Interviewer: The target is 5-formyltetrahydrofolate cyclo-ligase from Bacillales: MMNKKEIRVYVREQFSMLASEEREKRGREIHGELFGQSFWKQARIVAVTVDTYQEIPTRPIIEKAWREGKTIVVPKVDRERHQLDFYTLTSFLHLENGNHGLQEPMPSKCEQIAKENIDFVIVPGLAFNRAGYRIGFGGGYYDRFLENYQGKTAALAFSFQLFPSLPIETHDLPVHHLVTEQA

The starting design is a 69-residue minibinder: SREEAVRLFEMADNLFEFYGSRTEDPEDRRRLREAYSALRDLHVSGGGSLEEARAAYEEFRKVLIKVED

This is the structural model for those sequences.
């Protein structure tokens, strides 16, 4: 039975095996499923991370949202408060490099948006089960964010990120919707 | 097969870059470099047998699990 560390390494291995073209192709399948959902179509202010090569592509989601006139907000880590602050993103040129190669919004160029104004959050994670529970990247930032968040939530997952059973804690919060390439 | 051995190395190369950038403990960094170097040397020398590549990859994977936080 795999523990959290083993699950994370397994998922990282699977992402490392994907050629860039295959990652993009599978990503487009997930994007198509997402864009057909009422919770996407109705959302006005959407929170999403800027992807790394070890994640499902989100930049095409950001671009689609801009073309539809939606507002995109992206997270910046506040380590002192151990929380995420969300900022509008109107151009990829307003991103700066954060820790570990992550891209974050420049506060001088981006307006901060209160949690209560975000309609829909695409929640990142490494592994998920069908009930919507997840294993994240280890910081607990989204678990803290979700505790009093009243908007809609979804996660994107490739099939290799889906597990029948996960080592989940009793106070963990599931996402409302799970979008995969095999919808 | 030879293709599978190359894929093991390519996967290890990507993972070494990822974990190397986020591993701060000097002993863990050294373990990562040693395990990766063994797999890289096998690959450069002609790839070795698939069994040798798998064994080297398993040693590398054990180090990944140890350093995963």
């Amino acid at each position: 039975m795999m523990n959290k560390k083993e699950i994370r390494v397994y998922v990282r291995e699977q992402f490392s095996m994907l050629a860039s073209e295959e990652r993009e192709k599978r990503g487009r399948e997930i994007h198509g499923e997402l864009f057909g959902q009422s919770f996407w179509k109705q959302a006005r202010i959407v929170a999403v991370t800027v992807d790394t090569y070890q994640e499902i592509p989100t930049r095409p989601i950001i671009e689609k949202a801009w073309r539809e006139g939606k507002t995109i907000v992206v997270p910046k880590v506040d380590r002192e408060r151990h929380q995420l602050d969300f900022y509008t993103l109107t151009s990829f040129l307003h991103l700066e490099n954060g820790n570990h190669g992550l891209q974050e919004p420049m506060p001088s160029k981006c307006e901060q948006i209160a949690k209560e104004n975000i309609d829909f959050v695409i929640v990142p994670g490494l592994a998920f089960n069908r009930a919507g529970y997840r294993i994240g990247f280890g910081g607990g930032y989204y678990d803290r964010f979700l505790e009093n968040y009243q908007g809609k939530t979804a996660a994107l997952a490739f099939s290799f990120q889906l597990f029948p059973s996960l080592p989940i804690e009793t106070h963990d919060l599931p996402v409302h919707h799970l979008v995969t390439e095999q919808a | 097969s030879r293709e599978e051995a190359v894929r093991l190395f390519e996967m290890a190369d990507n993972l070494f870059e990822f974990y190397g950038s986020r591993t701060e403990d000097p002993e863990d960094r050294r373990r990562l470099r040693e395990a990766y170097s063994a797999l890289r040397d096998l690959h450069v020398s002609g790839g070795g047998s698939l069994e040798e590549a798998r064994a080297a990859y398993e040693e590398f994977r054990k180090v990944l699990i140890k350093v995963e936080d």

Where do they meet?

Designer: The binder's first and third helices and its tail lie against a target helix spanning Lys5 to Met17, with target loop residues Gln54 and His100 alongside. Every structure and outcome here is a prediction, with no measurement behind it.

Interviewer: In the model, does Glu3→Ala + Met11→Gly tighten or loosen the complex?

Designer: It tightens the modelled complex and becomes the template, the design that further mutations build on. In the first helix, position 3 has no lasting contact either way. Met11 rests against target Glu13 and Met17, whereas glycine only grazes Ser16 and Met17. Removing bulk may let the partners settle differently: binder Tyr57 reaches target Met17 and Glu68 pairs with target Arg12, though Arg61 leaves target Val9.

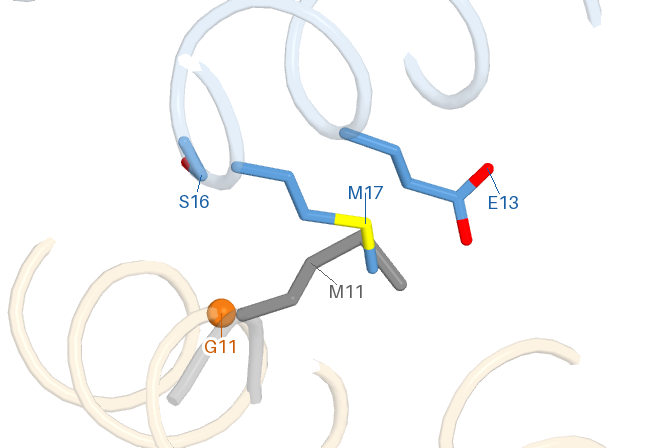
Met11→Gly near target Glu13, Ser16 and Met17, with the old side chain gray, the new orange and target residues blue. The close-ups each come from a single predicted structure, whose polar contacts are dashed; a bond that most other predictions lack is treated as absent in the text.

Interviewer: Tell me whether Arg22→Asn + Leu64→Met gains or loses affinity.

Designer: It loses predicted affinity, so the template stays. Asn22 still hydrogen-bonds to target His100, though no longer to its backbone. Met64, in the third helix, keeps target Val9 and adds Glu13. These contacts don't explain the loss.

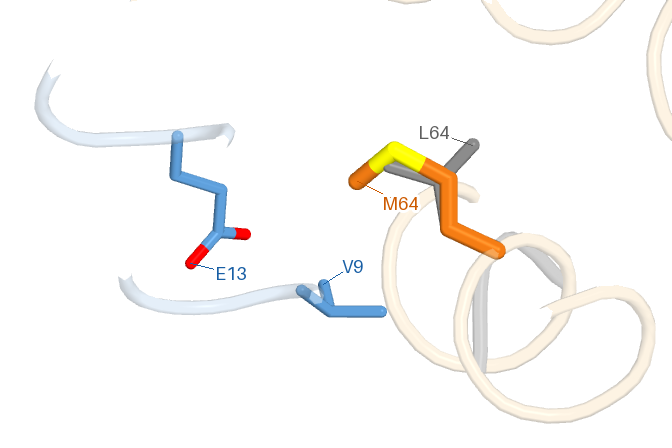
Leu64→Met beside target Val9 and Glu13.

Interviewer: Does Asn14→Lys + Asp69→Gln leave binding unchanged?

Designer: No, predicted binding goes up, and both join the template. Lys14 preserves hydrogen bonds to target Ser16 and Tyr53, and its longer chain now lies against the Tyr53 ring. Gln69 keeps the tail's backbone hydrogen bond to target Arg8. The added packing may help, but neither mutation is tested alone.

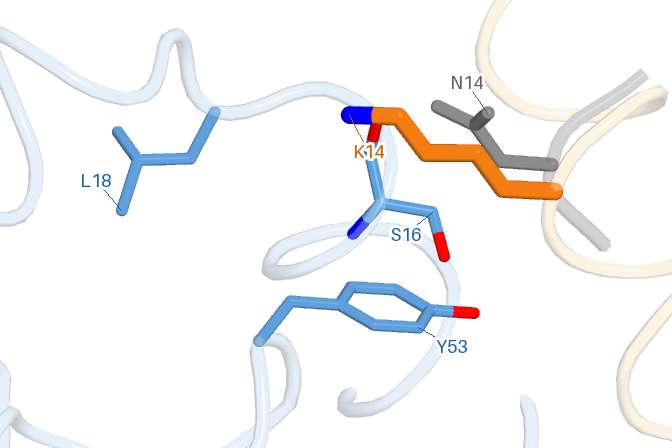
Asn14→Lys with target Ser16, Leu18 and Tyr53.

Interviewer: Does Glu10→Asn + Phe18→Tyr tighten or loosen the complex?

Designer: Neither; the modelled complex fares about the same, and the template stands. Position 10 makes no steady contact. Tyr18 keeps a ring against target Arg12 and adds a hydrogen bond to it, without evident benefit in this pairing.

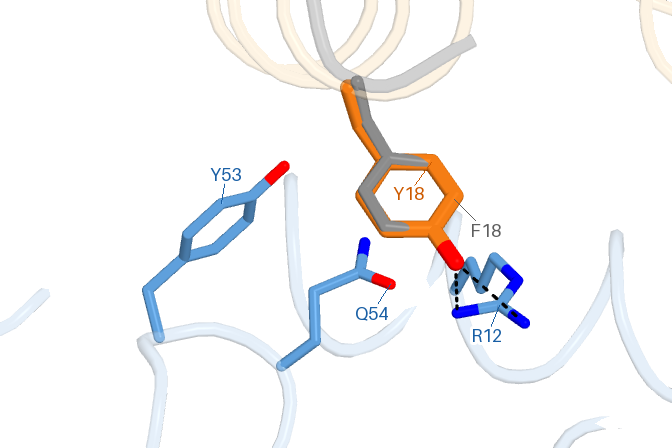
Phe18→Tyr with target Arg12, Tyr53 and Gln54.

Interviewer: Does Lys14→Ile + Leu64→Ile + Glu68→Gln + Gln69→Phe gain or lose affinity?

Designer: It loses a great deal of predicted affinity. Ile14 still touches target Ser16 and Tyr53 but drops both hydrogen bonds, while Ile64 stays on target Val9. Neutral Gln68 gives up the salt bridge to target Arg12 and holds only Lys5, and Phe69 lets go of target Arg8. Several lost polar links probably add up.

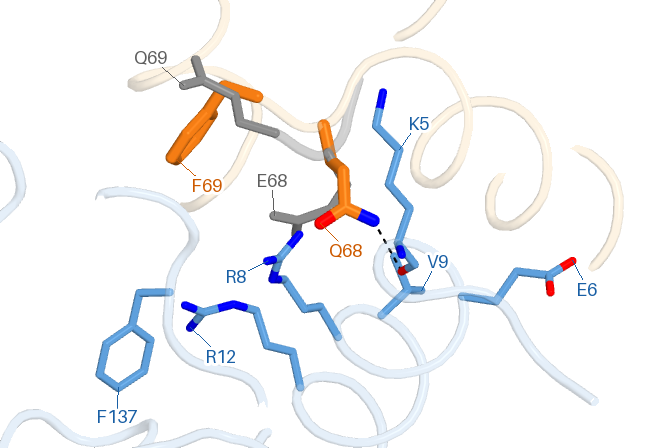
Glu68→Gln + Gln69→Phe near target Lys5, Arg8, Val9 and Arg12.

Interviewer: Is binding unchanged by Leu8→Ile + Glu68→Tyr?

Designer: No, predicted binding falls sharply, and the binder cannot be placed reliably. In the template, Leu8 only brushes target Met17, whereas Glu68 sits among target Lys5, Arg8 and Arg12. Taking an acid out of that positive patch is the likelier cause.

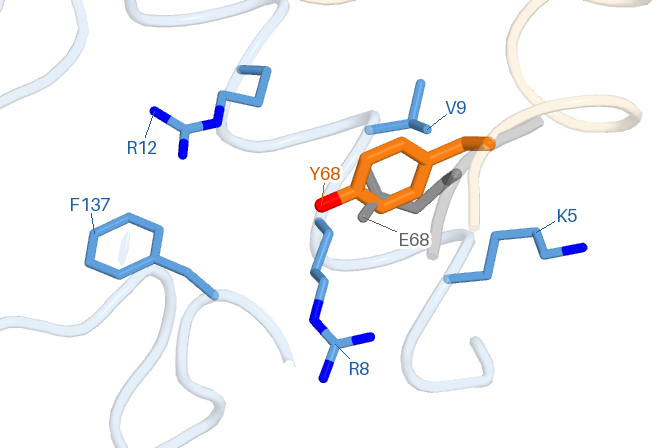
Glu68→Tyr with target Lys5, Arg8, Val9 and Arg12.

Interviewer: Is the complex tighter or looser with Leu64→Lys + Ile65→Met?

Designer: Far looser in the model, with no trustworthy arrangement to inspect. Both original side chains cover target Val9, and Ile65 also meets target Glu6. A charged lysine plausibly suits that greasy valine poorly, though methionine may contribute.

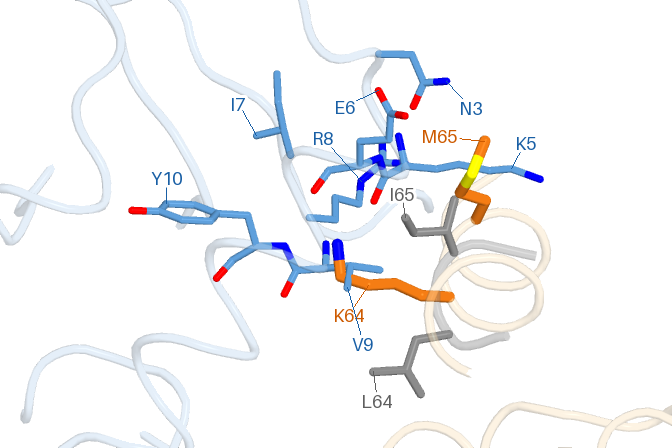
Leu64→Lys + Ile65→Met laid onto the template's pose, near target Glu6 and Val9.

Interviewer: Tell me whether Lys14→Gln + Leu15→Arg + Arg61→His + Leu64→Phe gains or loses affinity.

Designer: Computed affinity drops steeply, and the pose is uncertain. Leu15 normally nestles against target Arg12, Glu13 and Ser16, so arginine there could bring like charges together. His61 is unlikely to replace the salt bridge to target Glu13. With positions 14 and 64 also changing, the blame can't be assigned.

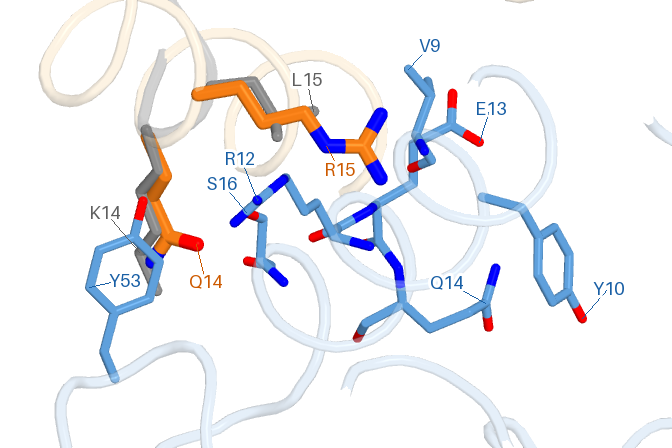
Lys14→Gln + Leu15→Arg laid onto the template's pose, near target Arg12, Glu13, Ser16 and Tyr53.

Interviewer: Does Glu68→Leu + Gln69→Arg leave binding unchanged?

Designer: No, expected binding goes far down, and no convincing complex emerges. The tail loses the acid that pairs with target Arg12 and gains a positive charge where it meets target Arg8. Attraction may be turning into repulsion.

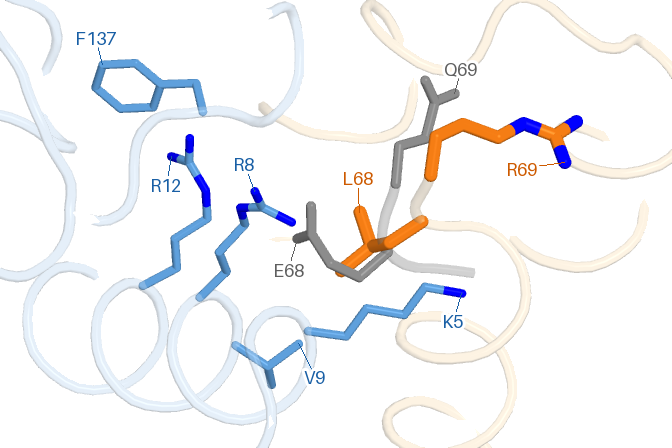
Glu68→Leu + Gln69→Arg near target Lys5, Arg8 and Arg12.

Interviewer: Does Arg61→Tyr + Ile65→Tyr tighten or loosen the complex?

Designer: It loosens the modelled complex greatly, leaving the binder's placement unresolved. Tyrosine cannot reproduce the charge pairing of Arg61 with target Glu13, and a ring may be too bulky where Ile65 fits against target Glu6 and Val9.

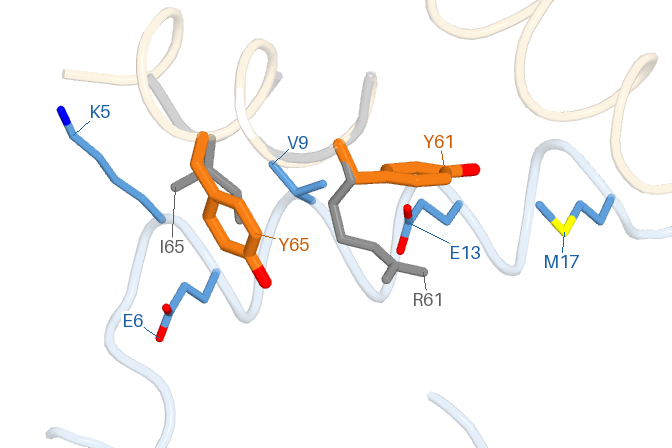
Arg61→Tyr + Ile65→Tyr laid onto the template's pose, near target Glu6, Val9 and Glu13.

Interviewer: Does Arg7→Gln + Phe18→Tyr + Glu59→Val + Leu64→Met gain or lose affinity?

Designer: It gains predicted affinity, and all four enter the template. Where Arg7 hardly reaches target Met17, Gln7 lies against it and hydrogen-bonds to its backbone. Tyr18 adds a hydrogen bond to target Arg12 and contact with Gln54, Met64 spans target Val9 and Glu13, and position 59 stays out of steady contact. Tyr18 and Met64 bring no gain in their earlier pairings, which hints at Gln7 or the combination, but nothing isolates the cause.

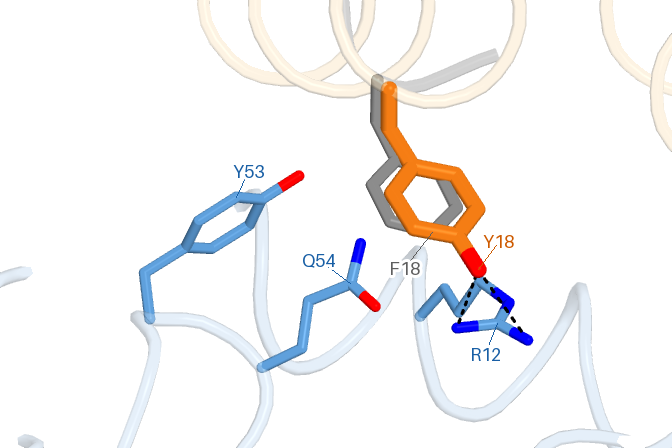
Phe18→Tyr beside target Arg12, Tyr53 and Gln54.

Interviewer: Does binding stay the same with Gln7→Ser + Leu15→Phe + Ser21→Glu + Arg61→Ala?

Designer: No, predicted binding is much weaker, with no dependable pose. Ala61 cannot form the bridge to target Glu13, Ser7 may fall short of target Met17, and Phe15 may crowd the target helix. Ser21 only skims target His100 in the template, so its part is harder to judge.

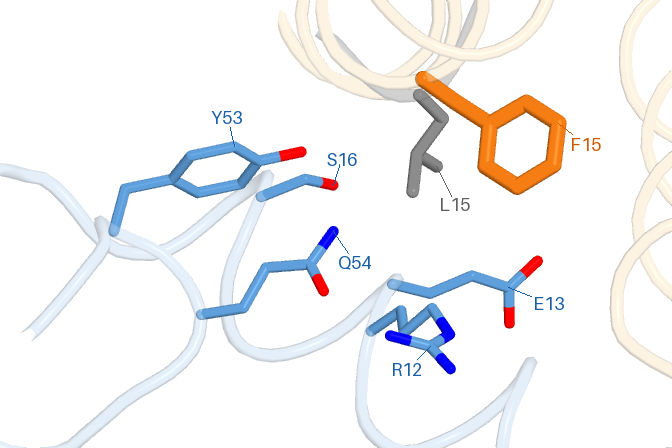
Leu15→Phe laid onto the template's pose, near target Arg12, Glu13 and Ser16.

Interviewer: Does Lys14→Leu + Tyr18→Glu make the complex tighter or looser?

Designer: Much looser, as modelled. Leu14 keeps touching target Ser16 and Tyr53 but loses both hydrogen bonds, just as isoleucine does. Glu18 forms a salt bridge with target Arg12, at the cost of ring packing against Arg12 and Gln54. Elsewhere, binder Ser21 gains a backbone hydrogen bond to target His100, but Gln7 loses its packing on target Met17, and Arg22 nears the like-charged target Arg12. A new salt bridge apparently cannot offset all that.

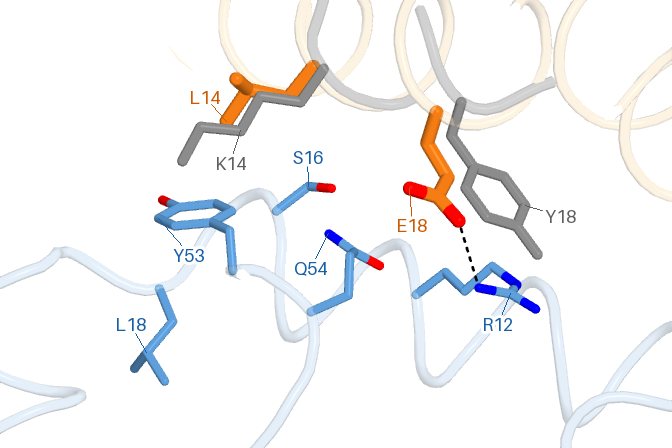
Lys14→Leu + Tyr18→Glu with target Arg12, Ser16, Tyr53 and Gln54.

Interviewer: Tell me whether Leu15→Tyr + Ile65→Thr gains or loses affinity.

Designer: It loses heavily in the prediction, and the new contacts are too uncertain to read. Tyrosine may overfill leucine's place against target Arg12, Glu13 and Ser16, while the smaller, polar threonine offers target Val9 less hydrophobic surface.

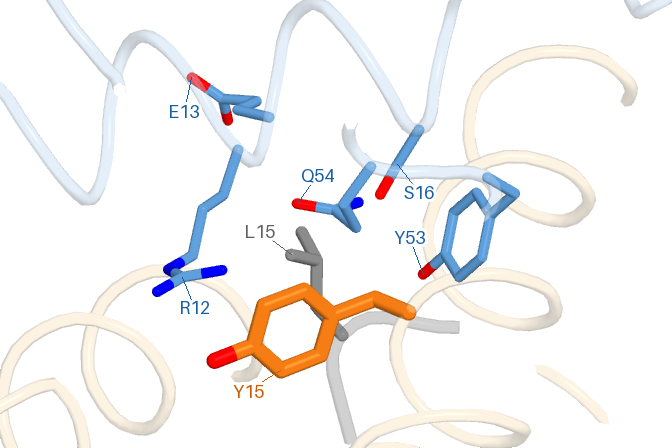
Leu15→Tyr with target Arg12, Glu13 and Ser16.

Interviewer: Does Gln7→Met + Leu15→Gln leave binding unchanged?

Designer: No, computed binding goes down. Met7 still touches target Met17, but its side chain cannot donate the hydrogen bond to that backbone. Gln15 keeps target Arg12 and Ser16 and loses Glu13. Either loss could matter.

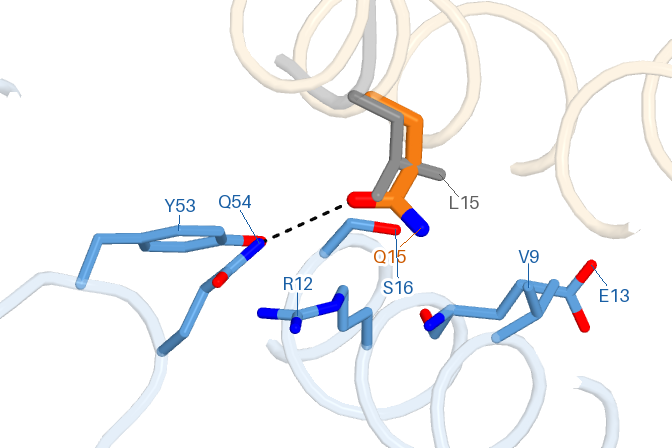
Leu15→Gln near target Arg12, Glu13 and Ser16.

Interviewer: Does Ser21→His + Ile65→Trp tighten or loosen the complex?

Designer: It loosens the modelled complex. His21 gains packing and a backbone hydrogen bond with target His100, and Trp65 meets target Glu6 and Val9 as isoleucine does. The contacts offer no clear reason for this round's result.

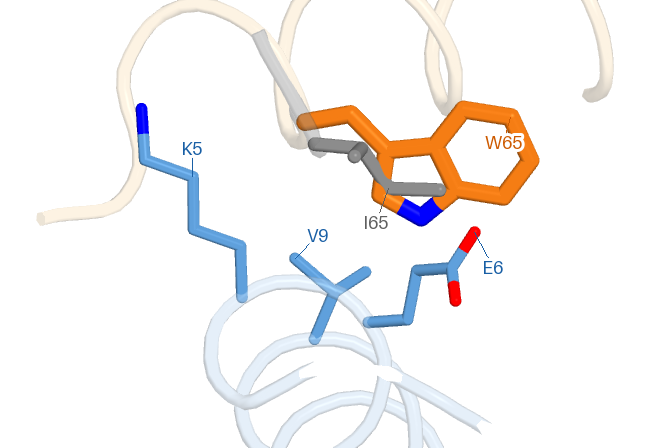
Ile65→Trp with target Lys5, Glu6 and Val9.

Interviewer: Does Gln7→Phe + Arg22→Leu + Glu68→Tyr + Gln69→Glu gain or lose affinity?

Designer: Predicted affinity falls a long way, and the binder finds no reliable position. Phe7 lacks the amide that bonds to target Met17, Leu22 changes the residue facing target His100, and Tyr68 removes the charge partner of target Arg12. An acid next door at 69 does not rescue this combination.

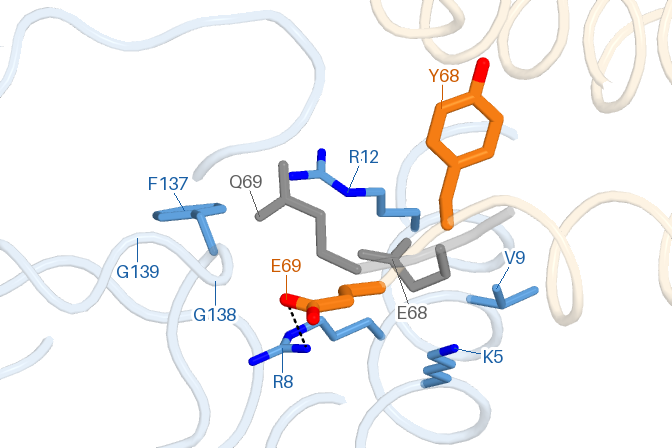
Glu68→Tyr + Gln69→Glu near target Lys5, Arg8, Arg12 and Gly138.

Interviewer: Which design comes out best overall?

Designer: The template from round eleven, which has a confident interface and is predicted to bind far better than the start. It carries Glu3→Ala + Arg7→Gln + Met11→Gly + Asn14→Lys + Phe18→Tyr + Glu59→Val + Leu64→Met + Asp69→Gln.

Its sequence is: SRAEAVQLFEGADKLFEYYGSRTEDPEDRRRLREAYSALRDLHVSGGGSLEEARAAYEVFRKVMIKVEQ

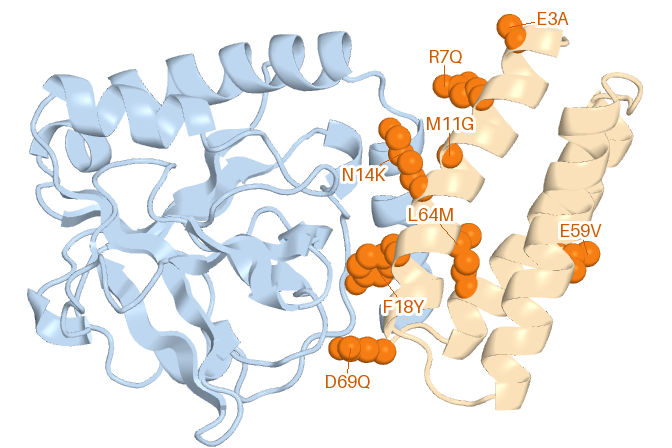
The final complex, with the target pale blue, the binder pale orange and side chains that differ from the start as orange spheres.

Interviewer: What does this target want from a binder?

Designer: Mutations come in groups here, so each preference is an inference. On the binder's first helix, the predictions favor side chains that both pack and hydrogen-bond: Gln7 at target Met17, Lys14 at target Ser16 and Tyr53, and Tyr18 at target Arg12. Between them they favor a tiny residue at 11 and leucine at 15, with Arg22 farther along against target His100.

On the third helix, they favor Tyr57 and a positive Arg61 around target Glu13, and nonaromatic hydrophobic residues over target Val9: leucine or methionine at 64, isoleucine at 65. In the tail, they favor an acid at 68 facing target Lys5, Arg8 and Arg12, followed by glutamine.

They argue against removing the charge at 61 or 68, putting branched hydrophobic residues at 14, or placing rings or polar side chains at 15, 64 or 65. Every variant with such a change is predicted to bind worse, even when it adds contacts elsewhere.